Q: The target is a DUF5110 domain-containing protein from Candidatus Marsarchaeota, possibly just one domain, and the binder is an antibody Fv.

Target: MAKFDGVKGYLLLEIEKSPNEVTLVFRDNRFLFISAEGGEIVLEGDDVEGSEVEGVSETGGQLEVRFKDGKRLVAKSTVGKLQSESIPE

Starting design: VH: EVQLVESGGGVVQPGRSLRLSCAASGFTFSEKKMHWVRQAPGKGPEWVAVIRTAFNRTHSADSVKGRFTISRDNSFNTLYLQMNSLGPEDTAVYYCARDPGPGNRGRYIFALDFWGQGTLVTVSS VL: QSVLTQPPSVSGAPGQRVTISCTGSSSNIGSDLGVHWYQQLPGRAPKLLIFDNNKRPSGVPDRFSGSKSGTSASLAITGLQTEDEAYYYCQSYDYSLRAYVFGGGTKVTVL

This is the structural model for those sequences.
């Protein structure tokens, strides 16, 4: 329920990606880590750096980050499941 | 041992172009953000540009935006800086620098953990 | 012109303590994205000395230490040695400029 409250309302500064891991870096030392077990992550959506997060949803094995300006970023795994963690918790 | 070796500097006339290269070794080049940083004589460093690993994203300082283009060739472990429309204010030592990039579950920092020895660019008539 | 402000010079005798201030703003040092320090010996490239406010890379002596409070940071050198004579630069990330920003540098002179 509160899993993503640590990043809601915060400015996204950078996206860094490797084949199986994505890090979203936010203002004030906040992070959202997204990882794929056994596959790669595909990112789709808008150019979202510089936008503030409205919300984050997990649906159908995907993770969607919605921004206050209406932009979206969607993370998918090539083989099914993602794991995510925000800092702070 | 991480090594970053810049080359391509020299003396050029105002308005001309120059391309810098940085040969990288001792780490997995494709997994790291890479930067150019310059230092004019007698001055502190000035960040110039970054190339990230995601979405081929680049970003440049306002002072060089539209004139300088950072790029990389991961097959050859080489970072580039294309510098167009050079003026005297671009005279500096240009350093290639590595960003540690995202950690596994640690704090992400915006630091430059390794620097090359630099290559001098002089813009004069 | 540097986004972060440092004193142009500080000096001390061997064995003494010197400190170097680095003053920024809420969009850089105050955003808690880390303050980093670099040592530049004469004729050499900068070298990472302190990262993430107060952490030392391997090989950096513990007489170098860093701290941060609010929108300012400080580098301290204790037990000052002649080889510490160098320029020292602070650096952070500015989220308003979307840029890595540096101080203008502080020359440490060993008397």
């Amino acid at each position: 329920m509160a899993k993503f409250d640590g990043v809601k309302g915060y400015l996204l500064l950078e996206i860094e990606k490797s084949p199986n891991e994505v890090t979203l870096v936010f203002r004030d030392n906040r992070f959202l880590f997204i990882s794929a077990e056994g596959g790669e992550i595909v990112l789709e959506g808008d150019d979202v750096e510089g936008s503030e997060v409205e919300g984050v949803s997990e649906t159908g094995g995907q993770l969607e980050v919605r921004f206050k300006d209406g932009k979206r970023l969607v993370a998918k795994s090539t083989v099914g499941k993602l794991q995510s963690e925000s800092i702070p918790e | 041992e991480v090594q970053l070796v810049e080359s391509g500097g020299g003396v050029v006339q105002p308005g001309r172009s120059l391309r810098l290269s940085c040969a990288a070794s001792g780490f997995t080049f494709s997994e790291k953000k890479m930067h150019w940083v310059r230092q004019a004589p007698g001055k502190g460093p000035e960040w110039v540009a970054v190339i990230r690993t995601a979405f081929n994203r680049t970003h440049s300082a306002d002072s060089v935006k539209g004139r300088f283009t950072i790029s990389r060739d991961n097959s050859f472990n080489t970072l580039y800086l294309q510098m167009n429309s050079l003026g005297p204010e671009d005279t500096a030592v240009y350093y290639c620098a590595r960003d540690p990039g995202p950690g596994n579950r640690g704090r992400y920092i915006f630091a430059l953990d390794f620097w090359g020895q630099g290559t001098l660019v002089t813009v004069s008539s | 012109q540097s986004v972060l402000t440092q004193p142009p010079s500080v000096s001390g005798a061997p064995g003494q303590r010197v400190t170097i201030s680095c003053t920024g703003s809420s969009s850089n040092i105050g955003s808690d994205l880390g303050v980093h320090w670099y040592q530049q010996l004469p004729g050499r490239a900068p070298k990472l000395l302190i990262f993430d406010n107060n952490k030392r890379p391997s090989g950096v002596p513990d007489r170098f230490s860093g701290s941060k409070s609010g929108t300012s940071a400080s580098l301290a050198i204790t037990g000052l040695q002649t080889e510490d004579e160098a320029y020292y630069y602070c650096q952070s990330y500015d989220y308003s400029l979307r840029a890595y920003v540096f101080g203008g540098g502080t020359k440490v002179t060993v008397l």

Where is the site?

A: It spans strands and loops, with acidic E14, E16, D47, E49 and E85 around hydrophobic L13, V25, F31 and L43. The structures are computed, and every outcome reflects a predicted interface score rather than a measured affinity. Binder residues carry H: or L: for the heavy or light chain, numbered sequentially; target residues have no prefix.

Q: What do H:F110->Q and L:D32->S do in the first trial?

A: H:F110 rests against E14 and V25, while L:D32 grazes N29. The variant is inferior by the score and cannot be placed reliably. Losing aromatic packing may matter, but the mutations are not separated.

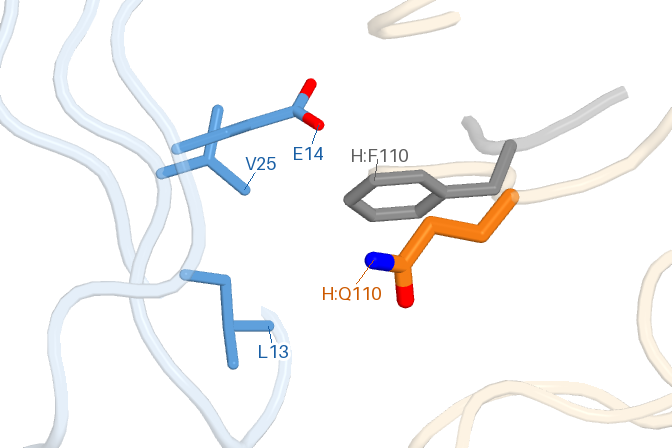
H:F110->Q near L13, E14 and V25, with the old side chain gray, the new one orange and target residues blue. In every panel, a dashed line is a polar contact in that particular model; only those that persist from model to model count as bonds in the text.

Q: What about H:R57->K with H:P102->V?

A: H:R57 forms salt bridges with D47 and E49, and H:P102 touches E16. The modelled interface improves, and this becomes the parent sequence, the base for further mutations. Lysine keeps both bridges; valine reaches F31 and F33 and hydrogen-bonds to E16 through its backbone. Either mutation could be responsible.

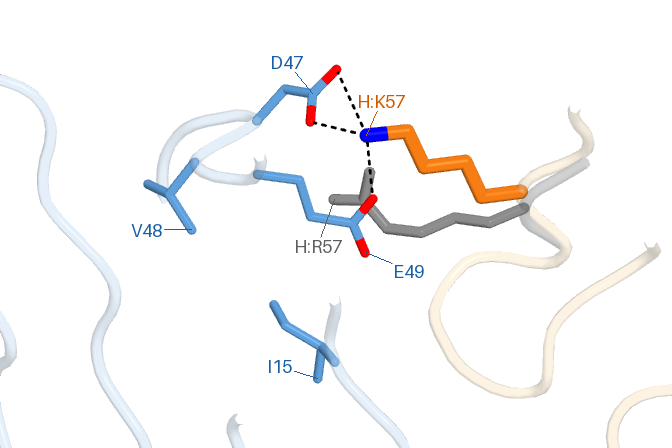
H:R57->K beside I15, D47 and E49.

Q: And H:R52->K?

A: H:R52 pairs with E14 and E49. Lysine is superior by the score and is carried forward. Both salt bridges persist, and H:V102 gains T23. The slimmer cation may fit better between these acids.

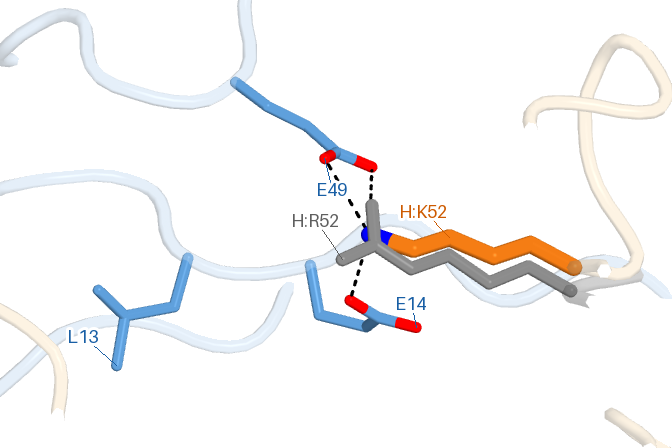
H:R52->K with L13, E14 and E49.

Q: How do H:N104->V and L:S96->I fare?

A: Neither original residue touches the target consistently. The score is essentially unchanged, so the parent sequence stays. The replacements make no lasting contact either.

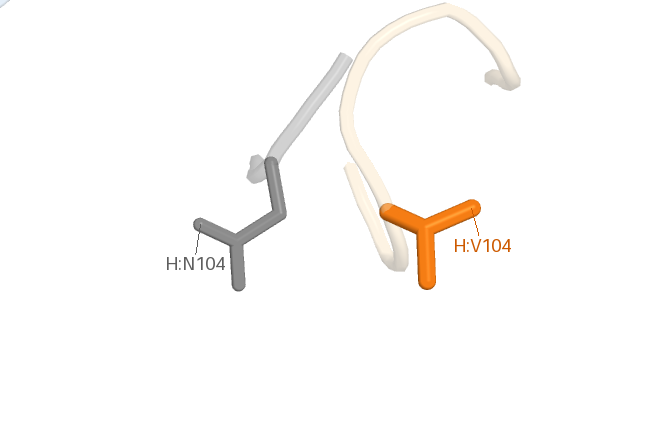
H:N104->V, with no target residue close enough to draw.

Q: What happens with H:Y108->E and H:I109->V?

A: H:Y108 has no stable contact in this parent sequence, and H:I109 lies against F31. The modelled interface deteriorates sharply. Glutamate finds no partner, valine only brushes E16 and V25, and L:D32 approaches the like-charged D28. Extra negative charge facing an acidic site is a plausible cause.

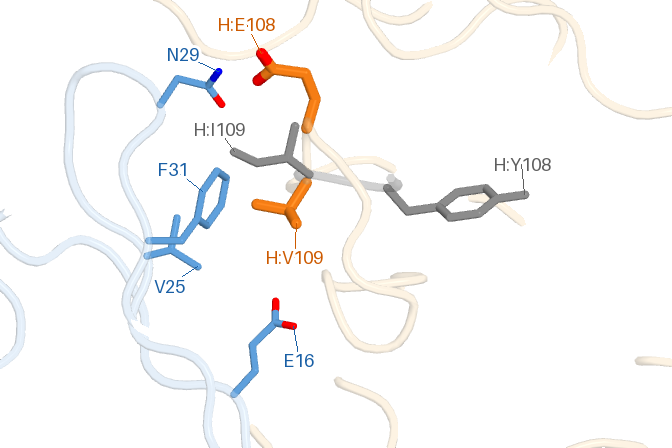
H:I109->V and H:Y108->E with E16, V25, N29 and F31.

Q: And L:D32->F alone?

A: The aspartate just reaches N29. The variant is far inferior by the score. Phenylalanine presses against D28 and N29, while H:K33 loses its salt bridge to E16. A bulky nonpolar ring probably suits this polar loop poorly.

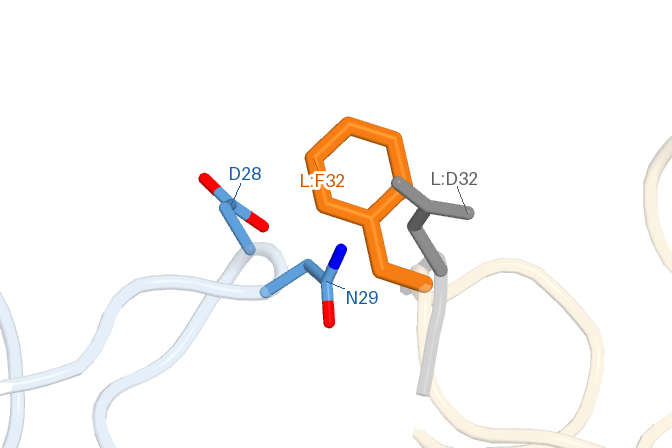
L:D32->F beside D28 and N29.

Q: What comes of H:A54->W with H:R105->W?

A: H:A54 touches I15; H:R105 lies along F33 and I87 and pairs with E85. The modelled interface deteriorates greatly, and the binder shifts. H:W54 adds K17, L43 and L73, but H:W105 has no stable partner. Crowding at H:54, the lost salt bridge, or both could explain it.

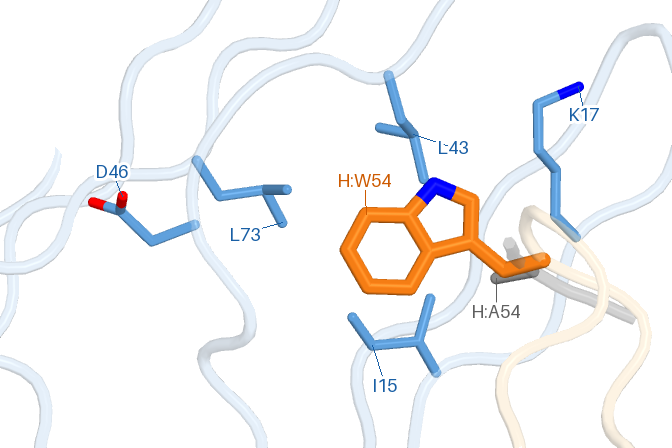
H:A54->W among I15, K17, L43 and L73.

Q: How about H:K52->P, H:V102->M and L:S31->R?

A: H:K52 bridges E14 and E49, H:V102 contacts E16, T23, F31 and F33, and L:S31 skims D28. The result is far inferior by the score. The binder docks differently, with proline at E89, methionine grazing R30 and arginine pairing with E14. Removing the lysine may release an anchor, though its effect is not isolated.

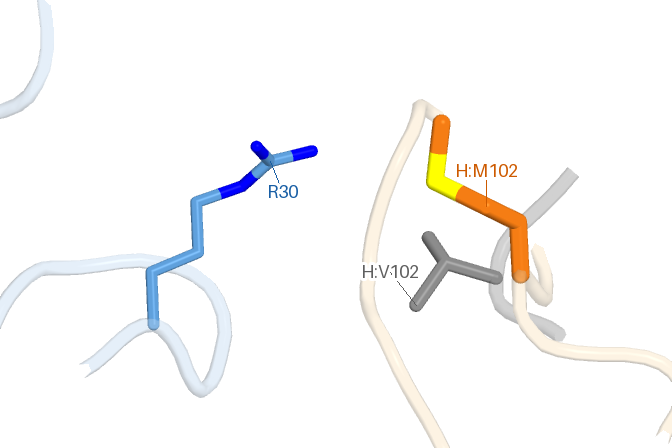
H:V102->M near R30, with the old binder laid onto the new pose.

Q: What does H:N104->V do by itself?

A: The asparagine has no regular partner on the target. The modelled interface deteriorates. Valine has none either, while H:E31 loses S18 and P19 and other contacts rearrange. Direct contacts do not explain this; an effect on loop shape is possible.

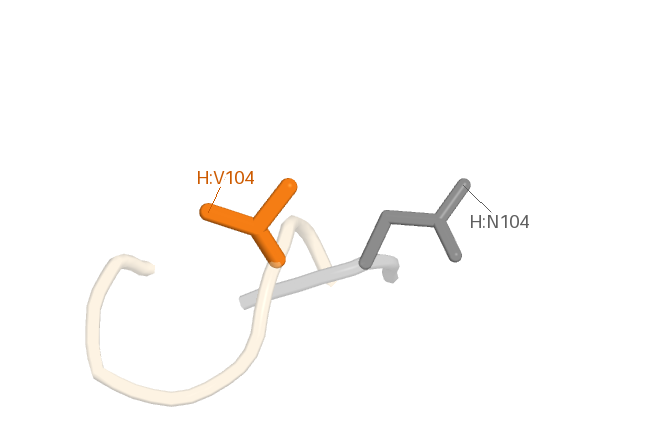
H:N104->V, with the old binder laid onto the new pose and no target residue near enough to draw.

Q: And H:K57->M?

A: The lysine pairs with D47 and E49. Methionine is far inferior by the score. It still touches E49 but forms neither salt bridge, and H:K33 loses E16. Since the side chains are similar in size, charge is probably what counts here.

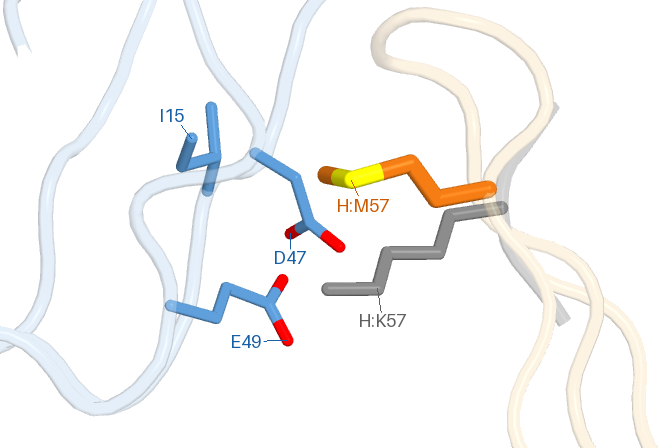
H:K57->M with I15, D47 and E49.

Q: What follows from H:A54->W with L:S31->N?

A: H:A54 sits against I15, and L:S31 brushes D28. The modelled interface deteriorates markedly. Tryptophan again reaches K17, L43 and L73, while H:F55 loses L43 and L73; asparagine only skims D28 and N29. Both trials containing H:W54 fare badly, suggesting crowding, although neither tests it alone.

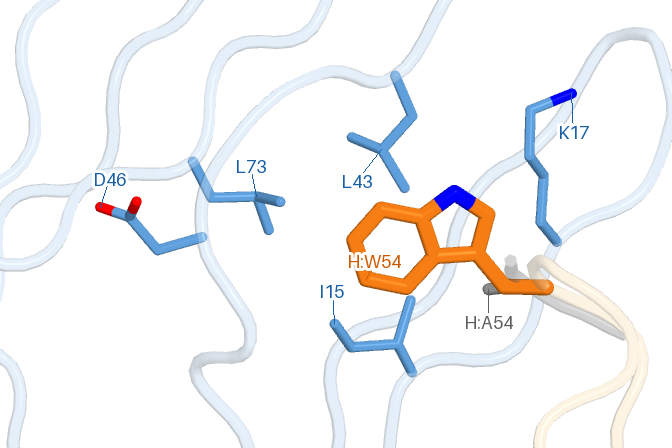
H:A54->W beside I15, K17, L43 and L73.

Q: What about H:I109->V alone?

A: The isoleucine rests on F31. The variant is about level by the score and is not kept. Valine preserves that contact, which points to H:Y108->E, alone or in combination, as the problem in the earlier pair.

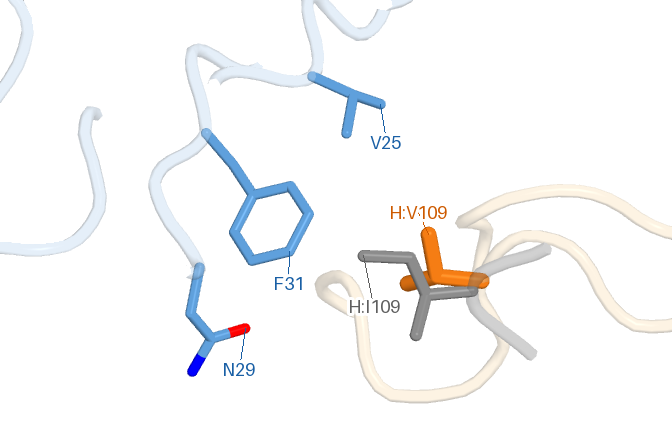
H:I109->V near V25, N29 and F31.

Q: How do H:E31->L, H:G101->R and L:S31->A turn out?

A: H:E31 contacts S18 and P19, while H:G101 grazes E16 and L:S31 grazes D28. The combination is inferior by the score. Leucine hardly reaches P19, and alanine has no partner. Arginine bridges to E16, but H:K33 and H:V102 lose their bonds to that acid, so the new bridge may merely displace existing interactions.

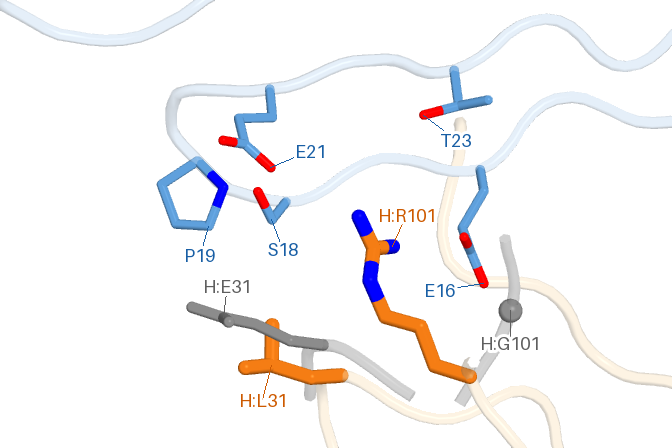
H:G101->R and H:E31->L with E16, S18, P19 and E21.

Q: And H:G106->S?

A: The glycine lightly touches F31. The modelled interface holds roughly steady, and the parent sequence stays. Serine only brushes N29 and F31, suggesting room for a small side chain.

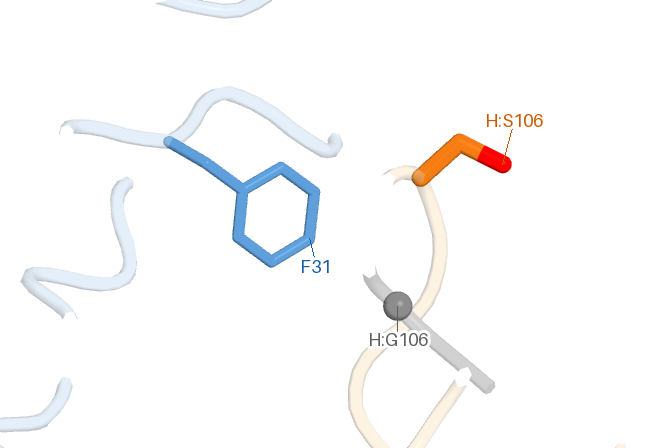
H:G106->S beside F31.

Q: What if H:D99->G, H:G106->S and H:I109->V come together?

A: H:D99 has no consistent target contact, H:G106 skims F31, and H:I109 leans on it. The modelled interface improves, and all three enter the parent sequence. H:G99 stays off the target, H:S106 remains peripheral, H:V109 settles on V25, and H:V102 gains K17, S18 and E21 while losing T23 and its hydrogen bond to E16. The other two mutations are neutral alone, which implicates H:D99->G or the combination, perhaps through reduced negative charge or a more flexible loop.

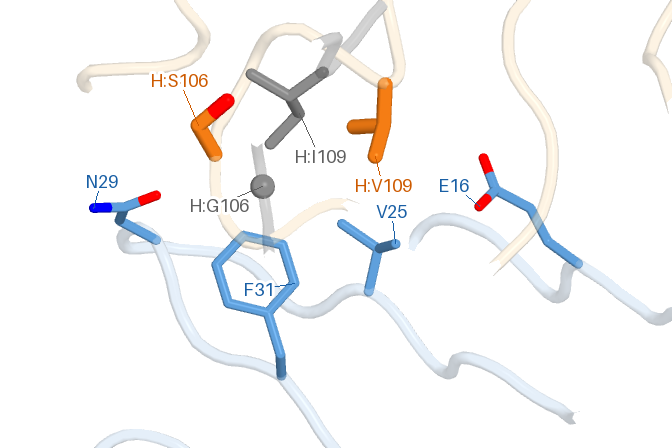
H:I109->V and H:G106->S with E16, V25, N29 and F31.

Q: What do H:K52->F, H:V102->T and L:Y95->Q do?

A: H:K52 pairs with E14 and E49, H:V102 touches E16, K17, S18 and E21, and L:Y95 rests on R27. This trial is far inferior by the score. Threonine hydrogen-bonds to S18 and glutamine to D28, but phenylalanine merely touches E14. The lost salt bridges probably outweigh the new bonds.

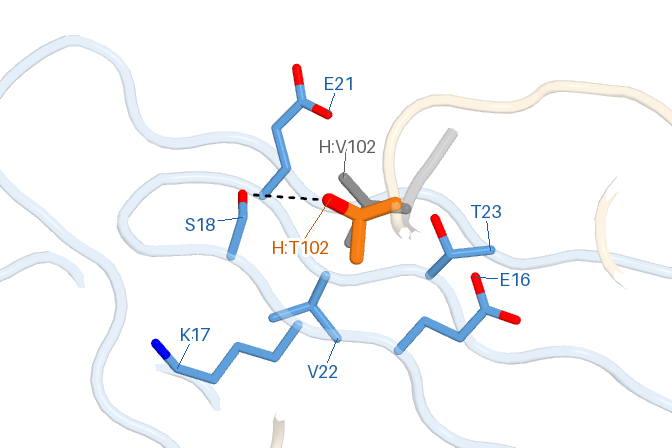
H:V102->T among E16, K17, S18 and E21.

Q: And H:V102->M, H:G103->E and L:R98->K?

A: H:V102 has those same partners, the H:G103 backbone hydrogen-bonds to T23, and L:R98 bridges to E49. The modelled interface deteriorates. Methionine contacts E16, T23, F31 and F33, glutamate loses the backbone bond, and lysine scarcely reaches E49. Either lost interaction, or the added acid, could be responsible.

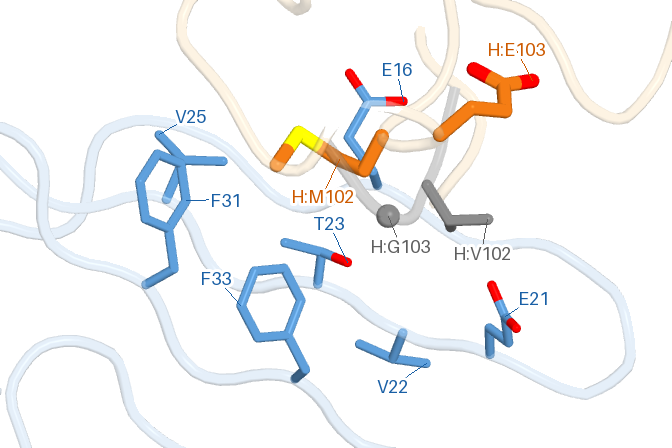
H:V102->M and H:G103->E near E16, T23, F31 and F33.

Q: What about H:K57->R, H:V102->P and H:R107->S?

A: H:K57 bridges D47 and E49, H:V102 lies against E16, K17, S18 and E21, and H:R107 touches N29. The score is about the same, and the parent sequence stays. Arginine bridges only D47, proline keeps valine's partners, and serine grazes N29. The starting residues at H:57 and H:102 thus seem acceptable in this context.

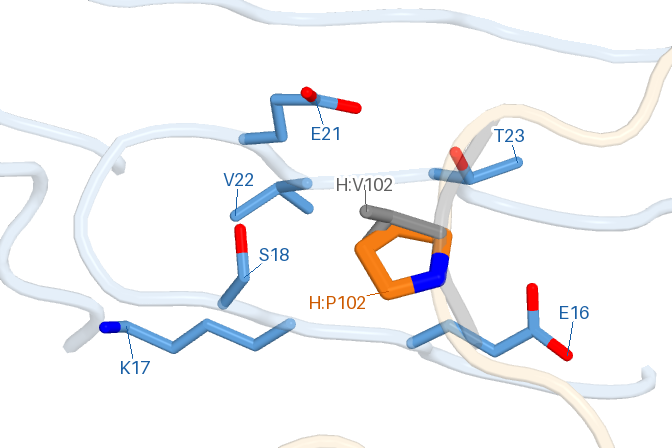
H:V102->P among E16, K17, S18 and E21.

Q: Which design is best overall?

A: It carries H:R52->K, H:R57->K, H:D99->G, H:P102->V, H:G106->S and H:I109->V. It is far superior to the start by the score, with a confidently predicted interface.

Final design: VH: EVQLVESGGGVVQPGRSLRLSCAASGFTFSEKKMHWVRQAPGKGPEWVAVIKTAFNKTHSADSVKGRFTISRDNSFNTLYLQMNSLGPEDTAVYYCARGPGVGNRSRYVFALDFWGQGTLVTVSS VL: QSVLTQPPSVSGAPGQRVTISCTGSSSNIGSDLGVHWYQQLPGRAPKLLIFDNNKRPSGVPDRFSGSKSGTSASLAITGLQTEDEAYYYCQSYDYSLRAYVFGGGTKVTVL

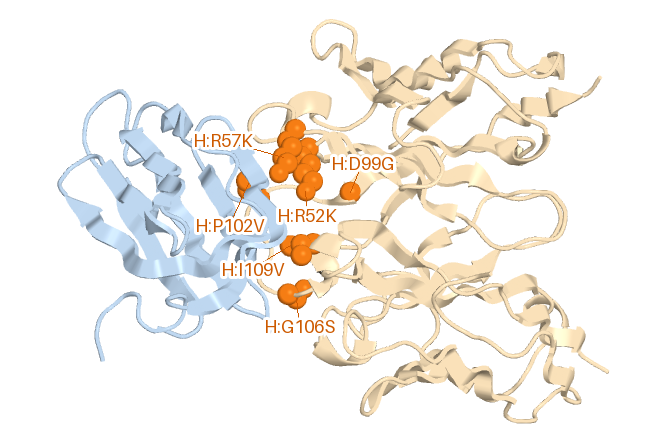
The final complex, with the target pale blue, the binder pale orange and side chains that differ from the start as orange spheres.

Q: What does this target want from a binder?

A: The predictions favor positive charges facing its acids: H:K33 at E14 and E16, H:K52 at E14 and E49, lysine or arginine at H:57 by D47, H:R105 at E85, and L:R98 at E49. Hydrophobic packing completes the modelled interface, with H:F55 on L43 and L73, H:V109 on V25, and H:F110 on L13 and V25. Compact residues appear to suit H:54 and H:102, and glycine H:99 and H:103, though that evidence comes from combined mutations.

The predictions argue against removing those positive charges, adding acids to the heavy chain's third binding loop, or placing bulky rings at H:54 or L:32. New contacts seem to offer little when they displace established salt bridges or packing.